# Minibinder design review: HTH cro/C1-type domain-containing protein

The target was an HTH cro/C1-type domain-containing protein.

Target sequence: MFLIRYIHLNLSRIKNMDHSLIVERLGAQVRTRRLNRGLTQQALATLAGITRQKIIAMEKGSLSVAIGAYARALAALGCELQVIAAVMPTLDEIEGMFE

Starting binder: SEEYLRELRKTAKLVAKHAGPLAGRYFEVMTELLERYFELKKAGEDEEAERTLERALRILRQIARMMGVDPEEFARGVREEIEEVAAADLAQ

All structures and binding effects described here came from computation, not measurement.

## Around target Tyr6, Met88 and Met17

The first candidate carried E32R/V69I; the predicted verdict was inconsequential. Binder Glu32, in helix 2, had only grazed target Leu91, and arginine found no lasting partner. In a binder loop, Ile69 rested on target Tyr6 as valine had. The starting design remained the parent.

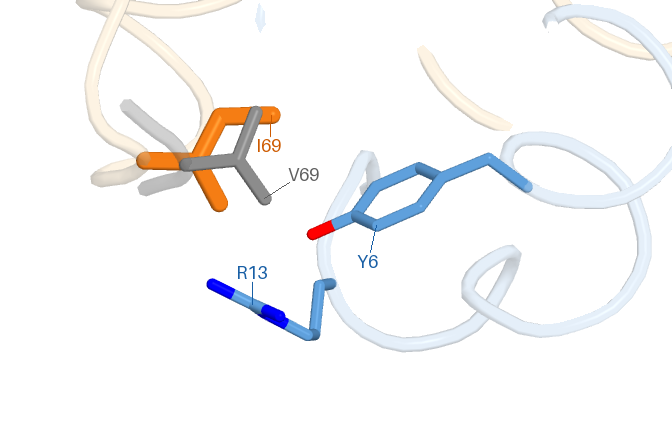
V69I beside target Tyr6 and Arg13, with the old side chain gray, the new one orange and target residues blue. These views use one predicted model apiece and draw its polar contacts as dashes; the text counts only contacts that most of the models share.

Next came V15I/R25M, which helped predicted binding and became the parent. In binder helix 1, Val15 had scarcely reached target Ile7, whereas isoleucine packed against Ile7 and Ile14. In helix 2, Met25 gave up arginine's hydrogen bond to the target Pro89 backbone but lay along Ala86, Val87 and Met88. Both mutations plausibly suited these nonpolar patches, though neither was tested alone.

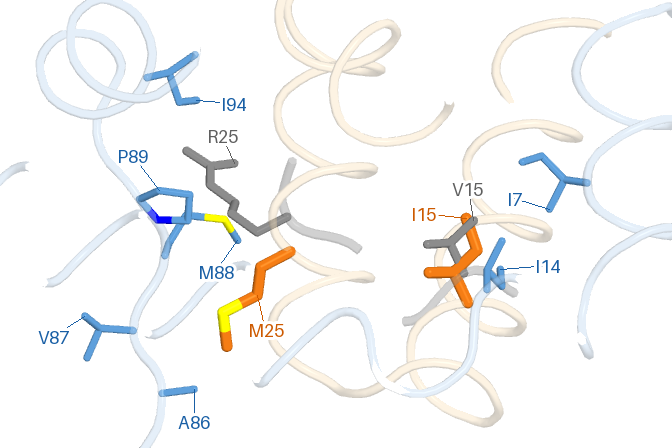
V15I/R25M with target Ile7, Ile14 and Ala86 through Pro89.

With M66E, the binder was expected to bind more tightly, and the mutation was kept. Met66, in binder helix 3, had touched target Met17, Ser20 and Leu21; glutamate retained only Met17. The contacts did not explain the gain.

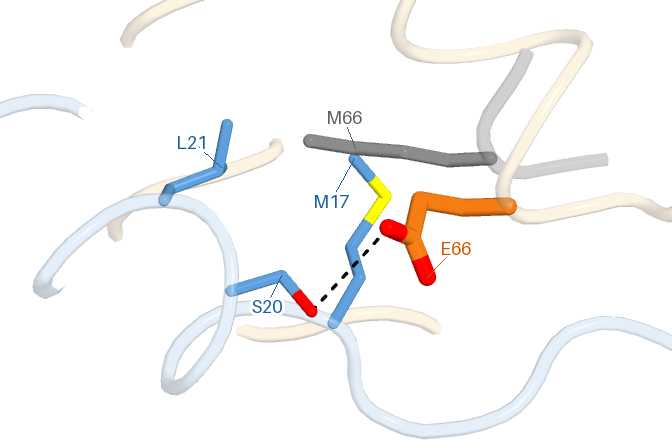
M66E with target Met17, Ser20 and Leu21.

## Helix 1 and the surface near target Glu24

Modeling suggested that, upon E7I/I15N, the binder lost affinity, so the parent stood. Binder Ile7 added target Met1 to glutamate's contact with Ile4, but Asn15 no longer held target Ile7. Putting a polar amide against that hydrophobic patch may have outweighed the added packing.

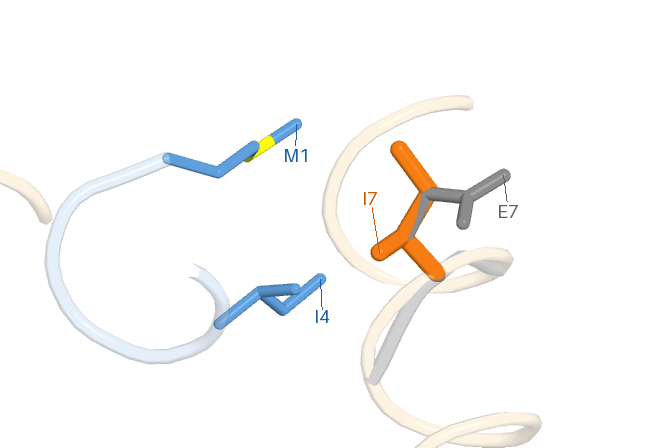
E7I with target Met1 and Ile4.

In the predictions, M25S/Q62E appeared to compromise binding, and it was dropped. The short binder Ser25 kept target Met88 but lost Ala86 and Val87. In helix 3, Glu62 still touched target Phe98, as glutamine had, but brought a negative charge close to target Glu24. Lost packing, repulsion or both could have been responsible.

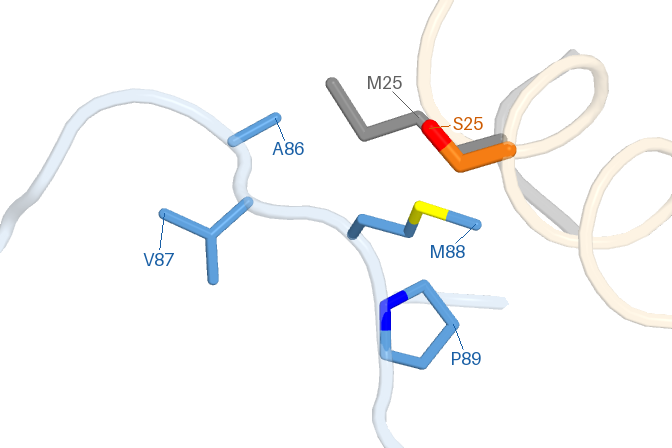
M25S with target Ala86, Val87, Met88 and Pro89.

The Q62W/R76E candidate was assessed; the predicted verdict was beneficial, making it the parent. Where binder Gln62 had touched only target Phe98, tryptophan also covered Met17, Ser20, Leu21 and Glu24, and hydrogen-bonded to Glu24. Position 76, in binder helix 4, had no stable contact before or after. The broad indole ring was the likelier contributor, although the two mutations were not separated.

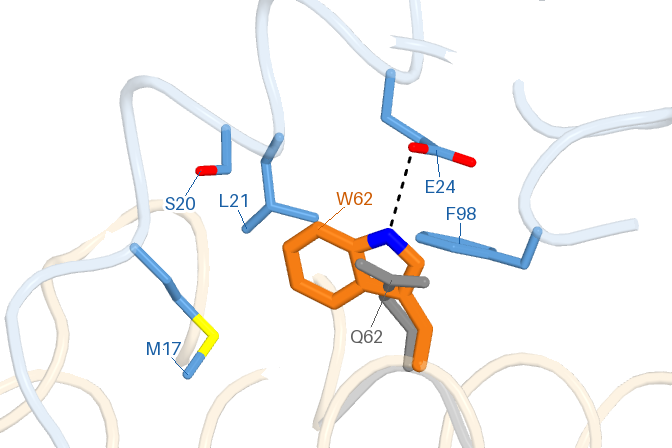
Q62W with target Met17, Ser20, Leu21, Glu24 and Phe98.

L8W/P21N hurt predicted binding severely and was discarded. Binder Leu8 had packed on target Leu3 and Ile4; tryptophan kept only Ile4, and binder Leu60 also lost Leu3. At the start of helix 2, Asn21 made a backbone hydrogen bond to target Asp18, which proline had just brushed. The bulky ring may have disturbed the fit around Leu3, though removing proline could also have mattered.

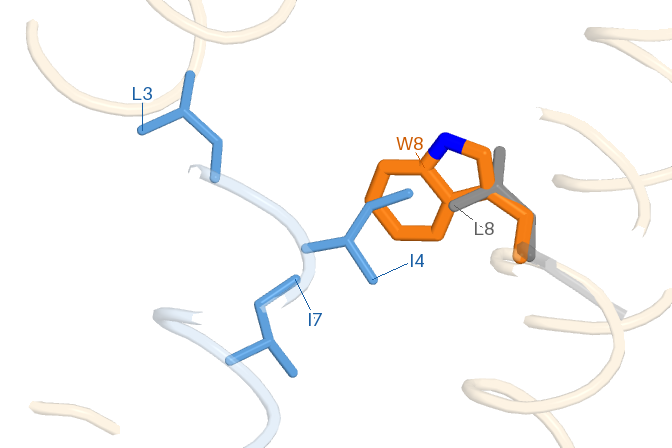
L8W with target Leu3, Ile4 and Ile7.

With A19F, the binder was expected to bind less tightly, so alanine stayed. At the end of binder helix 1, phenylalanine preserved alanine's packing and backbone hydrogen bond with target Met17 and added Leu11 and Ile14. However, binder Leu14 lost target Leu11, suggesting that the ring crowded an already occupied site.

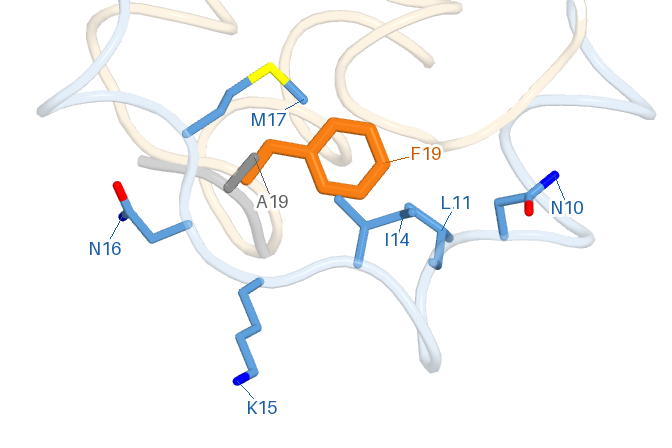
A19F with target Leu11, Ile14, Asn16 and Met17.

## Helix 3 and the flanking contacts

Modeling suggested that, upon T52V/R55G, the binder gained affinity, and this candidate became the parent. In binder helix 3, Val52 grazed target Leu91, where threonine had made no persistent contact. Gly55 surrendered arginine's salt bridge to target Glu95 and hydrogen bond to the Leu91 backbone. Meanwhile, binder Arg51 gained packing on Leu91 and a salt bridge to target Asp92. Removing one long side chain may have made room for its neighbor.

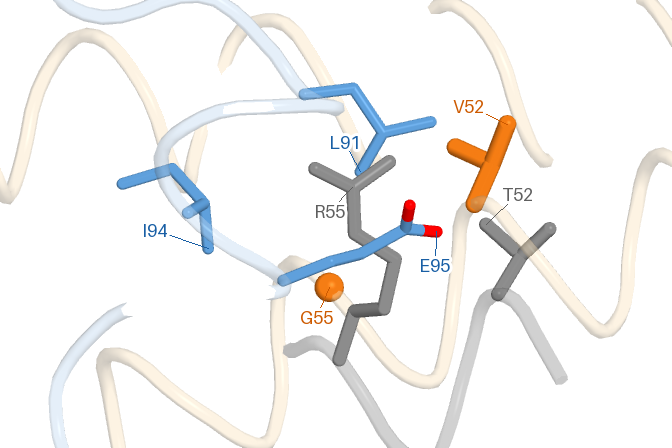
T52V/R55G with target Leu91, Ile94 and Glu95.

E7W/W62L appeared to compromise predicted binding badly and was set aside. Binder Trp7 added target His8 to glutamate's contacts with Met1 and Ile4. Leu62 kept target Leu21 and Phe98 and touched Glu24, but lost Met17, while binder Tyr26 lost Phe98. Leucine may have been too small for this site, although Trp7 could have shared the blame.

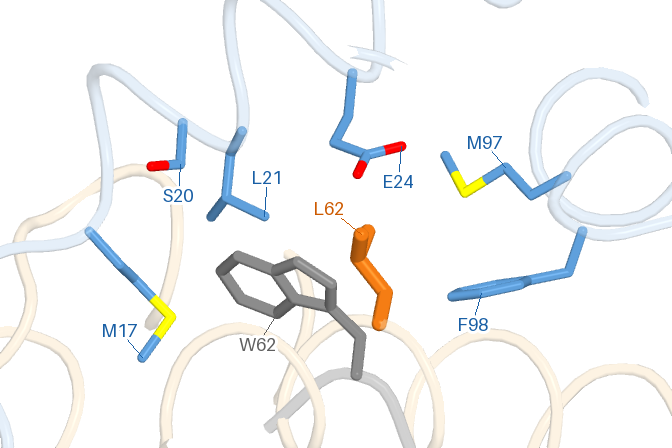
W62L with target Met17, Leu21, Glu24 and Phe98.

V69I was then evaluated alone; the predicted verdict was neutral, and the parent kept valine. Both side chains packed on target Tyr6, so the extra carbon apparently offered this binder loop little.

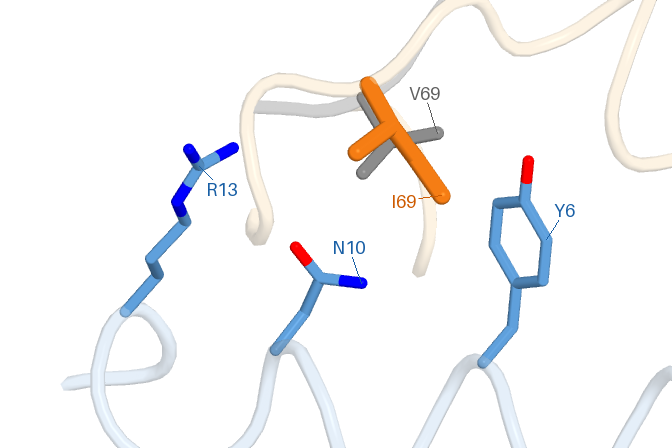
V69I with target Tyr6, Asn10 and Arg13.

A19Y/R58Y greatly hurt predicted binding and was not carried forward. Binder Tyr19 kept target Met17, reached Leu11 and Ile14, and added hydrogen bonds involving Asn10 and Asn16. In helix 3, Arg58 had packed on target Ile94, Glu95 and Phe98 and hydrogen-bonded to the Met97 backbone; tyrosine merely packed on Met97 and Phe98. Crowding at position 19, as suspected for phenylalanine, may have compounded the loss of that bond.

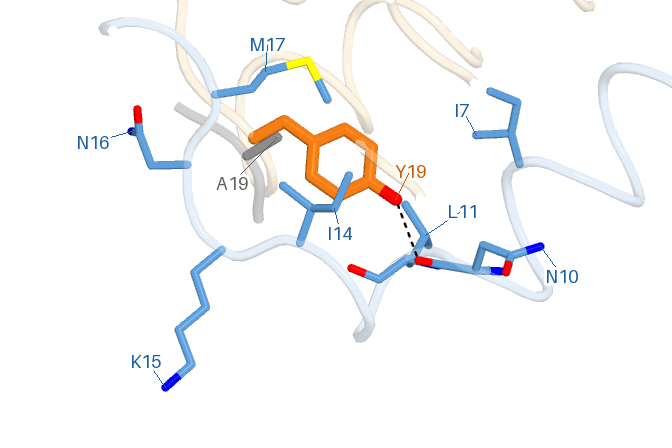
A19Y with target Asn10, Leu11, Ile14, Asn16 and Met17.

## The target's two ends and the Met17 region

With M25Q/E81D, the binder was expected to bind less tightly, leaving the parent unchanged. Binder Gln25 kept target Met88 but lost Val87, as serine had. In helix 4, Glu81 had hydrogen-bonded to the backbone of target Phe2 and Leu3. The shorter aspartate bonded to Met1 and Phe2 instead and stopped packing on Met1. Either change could have loosened the fit.

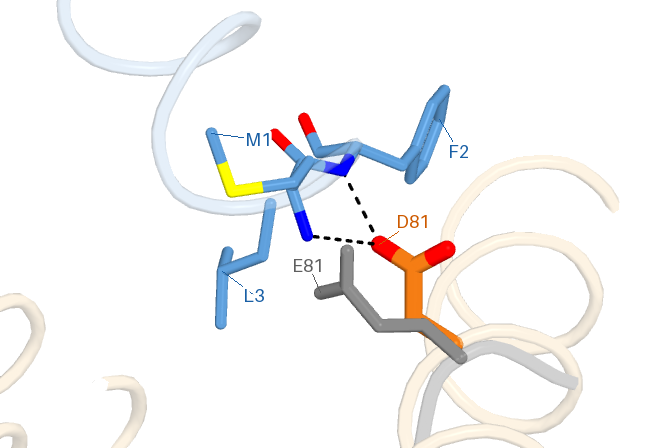
E81D with target Met1, Phe2 and Leu3.

Modeling suggested that, upon M30P/R58T, the binder lost much affinity, and the candidate was rejected. Binder Met30 had lightly touched target Leu3; proline made no stable contact and probably strained helix 2. Thr58 lost all of arginine's contacts with target Ile94, Glu95, Met97 and Phe98, and binder Arg51 came away from target Leu91 and Asp92.

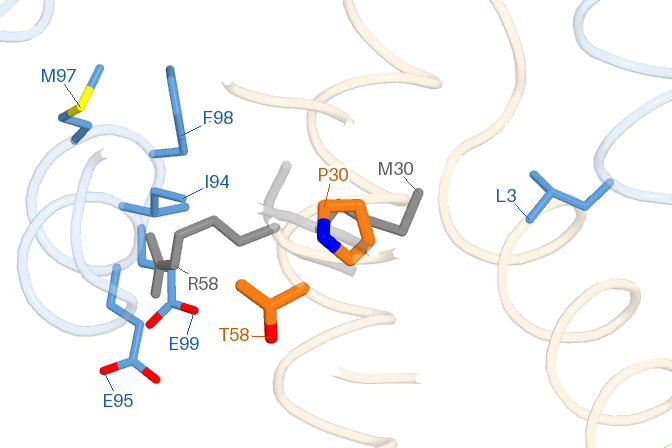
M30P/R58T with target Leu3, Ile94, Glu95, Met97 and Phe98.

In the predictions, W62K appeared to weaken binding, so tryptophan was retained. Binder Lys62 formed a salt bridge with target Glu24, hydrogen-bonded to Ser20 and packed on Leu21 and Met97, but lost Met17 and Phe98. This single mutation suggested that broad nonpolar coverage mattered more here than charge pairing.

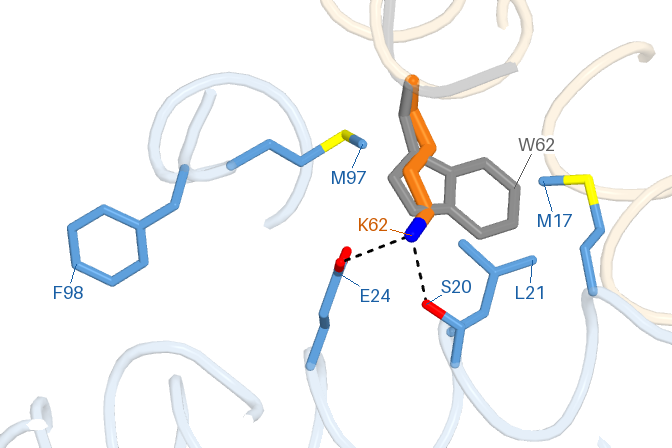
W62K with target Met17, Ser20, Leu21, Glu24, Met97 and Phe98.

The P21N/E66P candidate was assessed; the predicted verdict was detrimental, and the parent stood. Binder Asn21 again replaced proline's slight contact with a backbone hydrogen bond to target Asp18. Pro66 only skimmed target Arg13 and Met17, where glutamate had packed on Met17. Lacking a backbone amide hydrogen, proline may also have distorted helix 3.

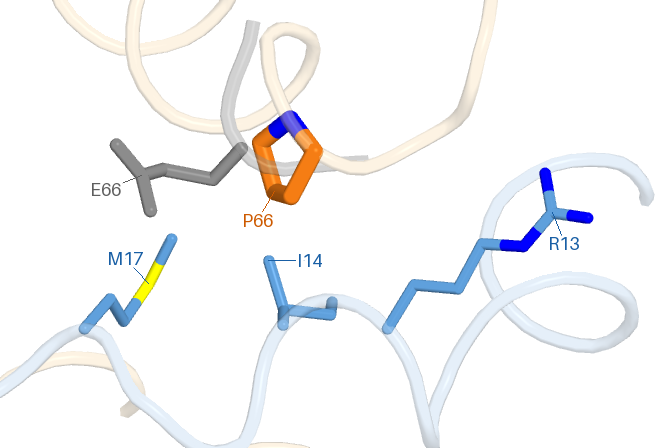
E66P with target Arg13, Ile14 and Met17.

## What the target wants

The best design carried V15I/R25M/T52V/R55G/Q62W/M66E/R76E. Its predicted binding was far better than the starting design's, and its interface was modeled with confidence.

Final binder: SEEYLRELRKTAKLIAKHAGPLAGMYFEVMTELLERYFELKKAGEDEEAERVLEGALRILRWIAREMGVDPEEFAEGVREEIEEVAAADLAQ

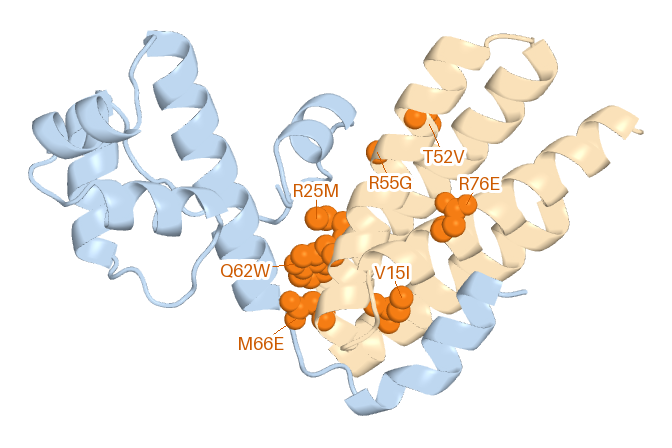
The final complex, with the target pale blue, the binder pale orange and side chains that differ from the start as orange spheres.

The predictions favored nonpolar side chains sized to each patch: binder Leu8 on target Leu3 and Ile4, Ile15 on Ile7, Met25 on Val87 and Met88, and Trp62 across Met17, Leu21 and Phe98. Binder Ala19 did better small, bonding to target Met17 through its backbone, while position 69 accepted valine or isoleucine. Binder Leu22, Tyr26, Phe74 and Val78 also carried the interface but were never varied.

Among charged binder residues, the models favored Arg51 beside target Asp92 and Glu95, with glycine at 55; Arg58 reaching the Met97 backbone; Glu81 against the target's N-terminal backbone; and glutamate over methionine at 66.

They argued against aromatic rings at binder positions 8 and 19, polar residues at 15 and 25, glutamate or lysine at 62, replacing Pro21 with asparagine, and proline at 30 or 66. Much of this rested on paired mutations, so the firmest predicted preferences were Ala19, Trp62 and Glu66, each tested by a single change.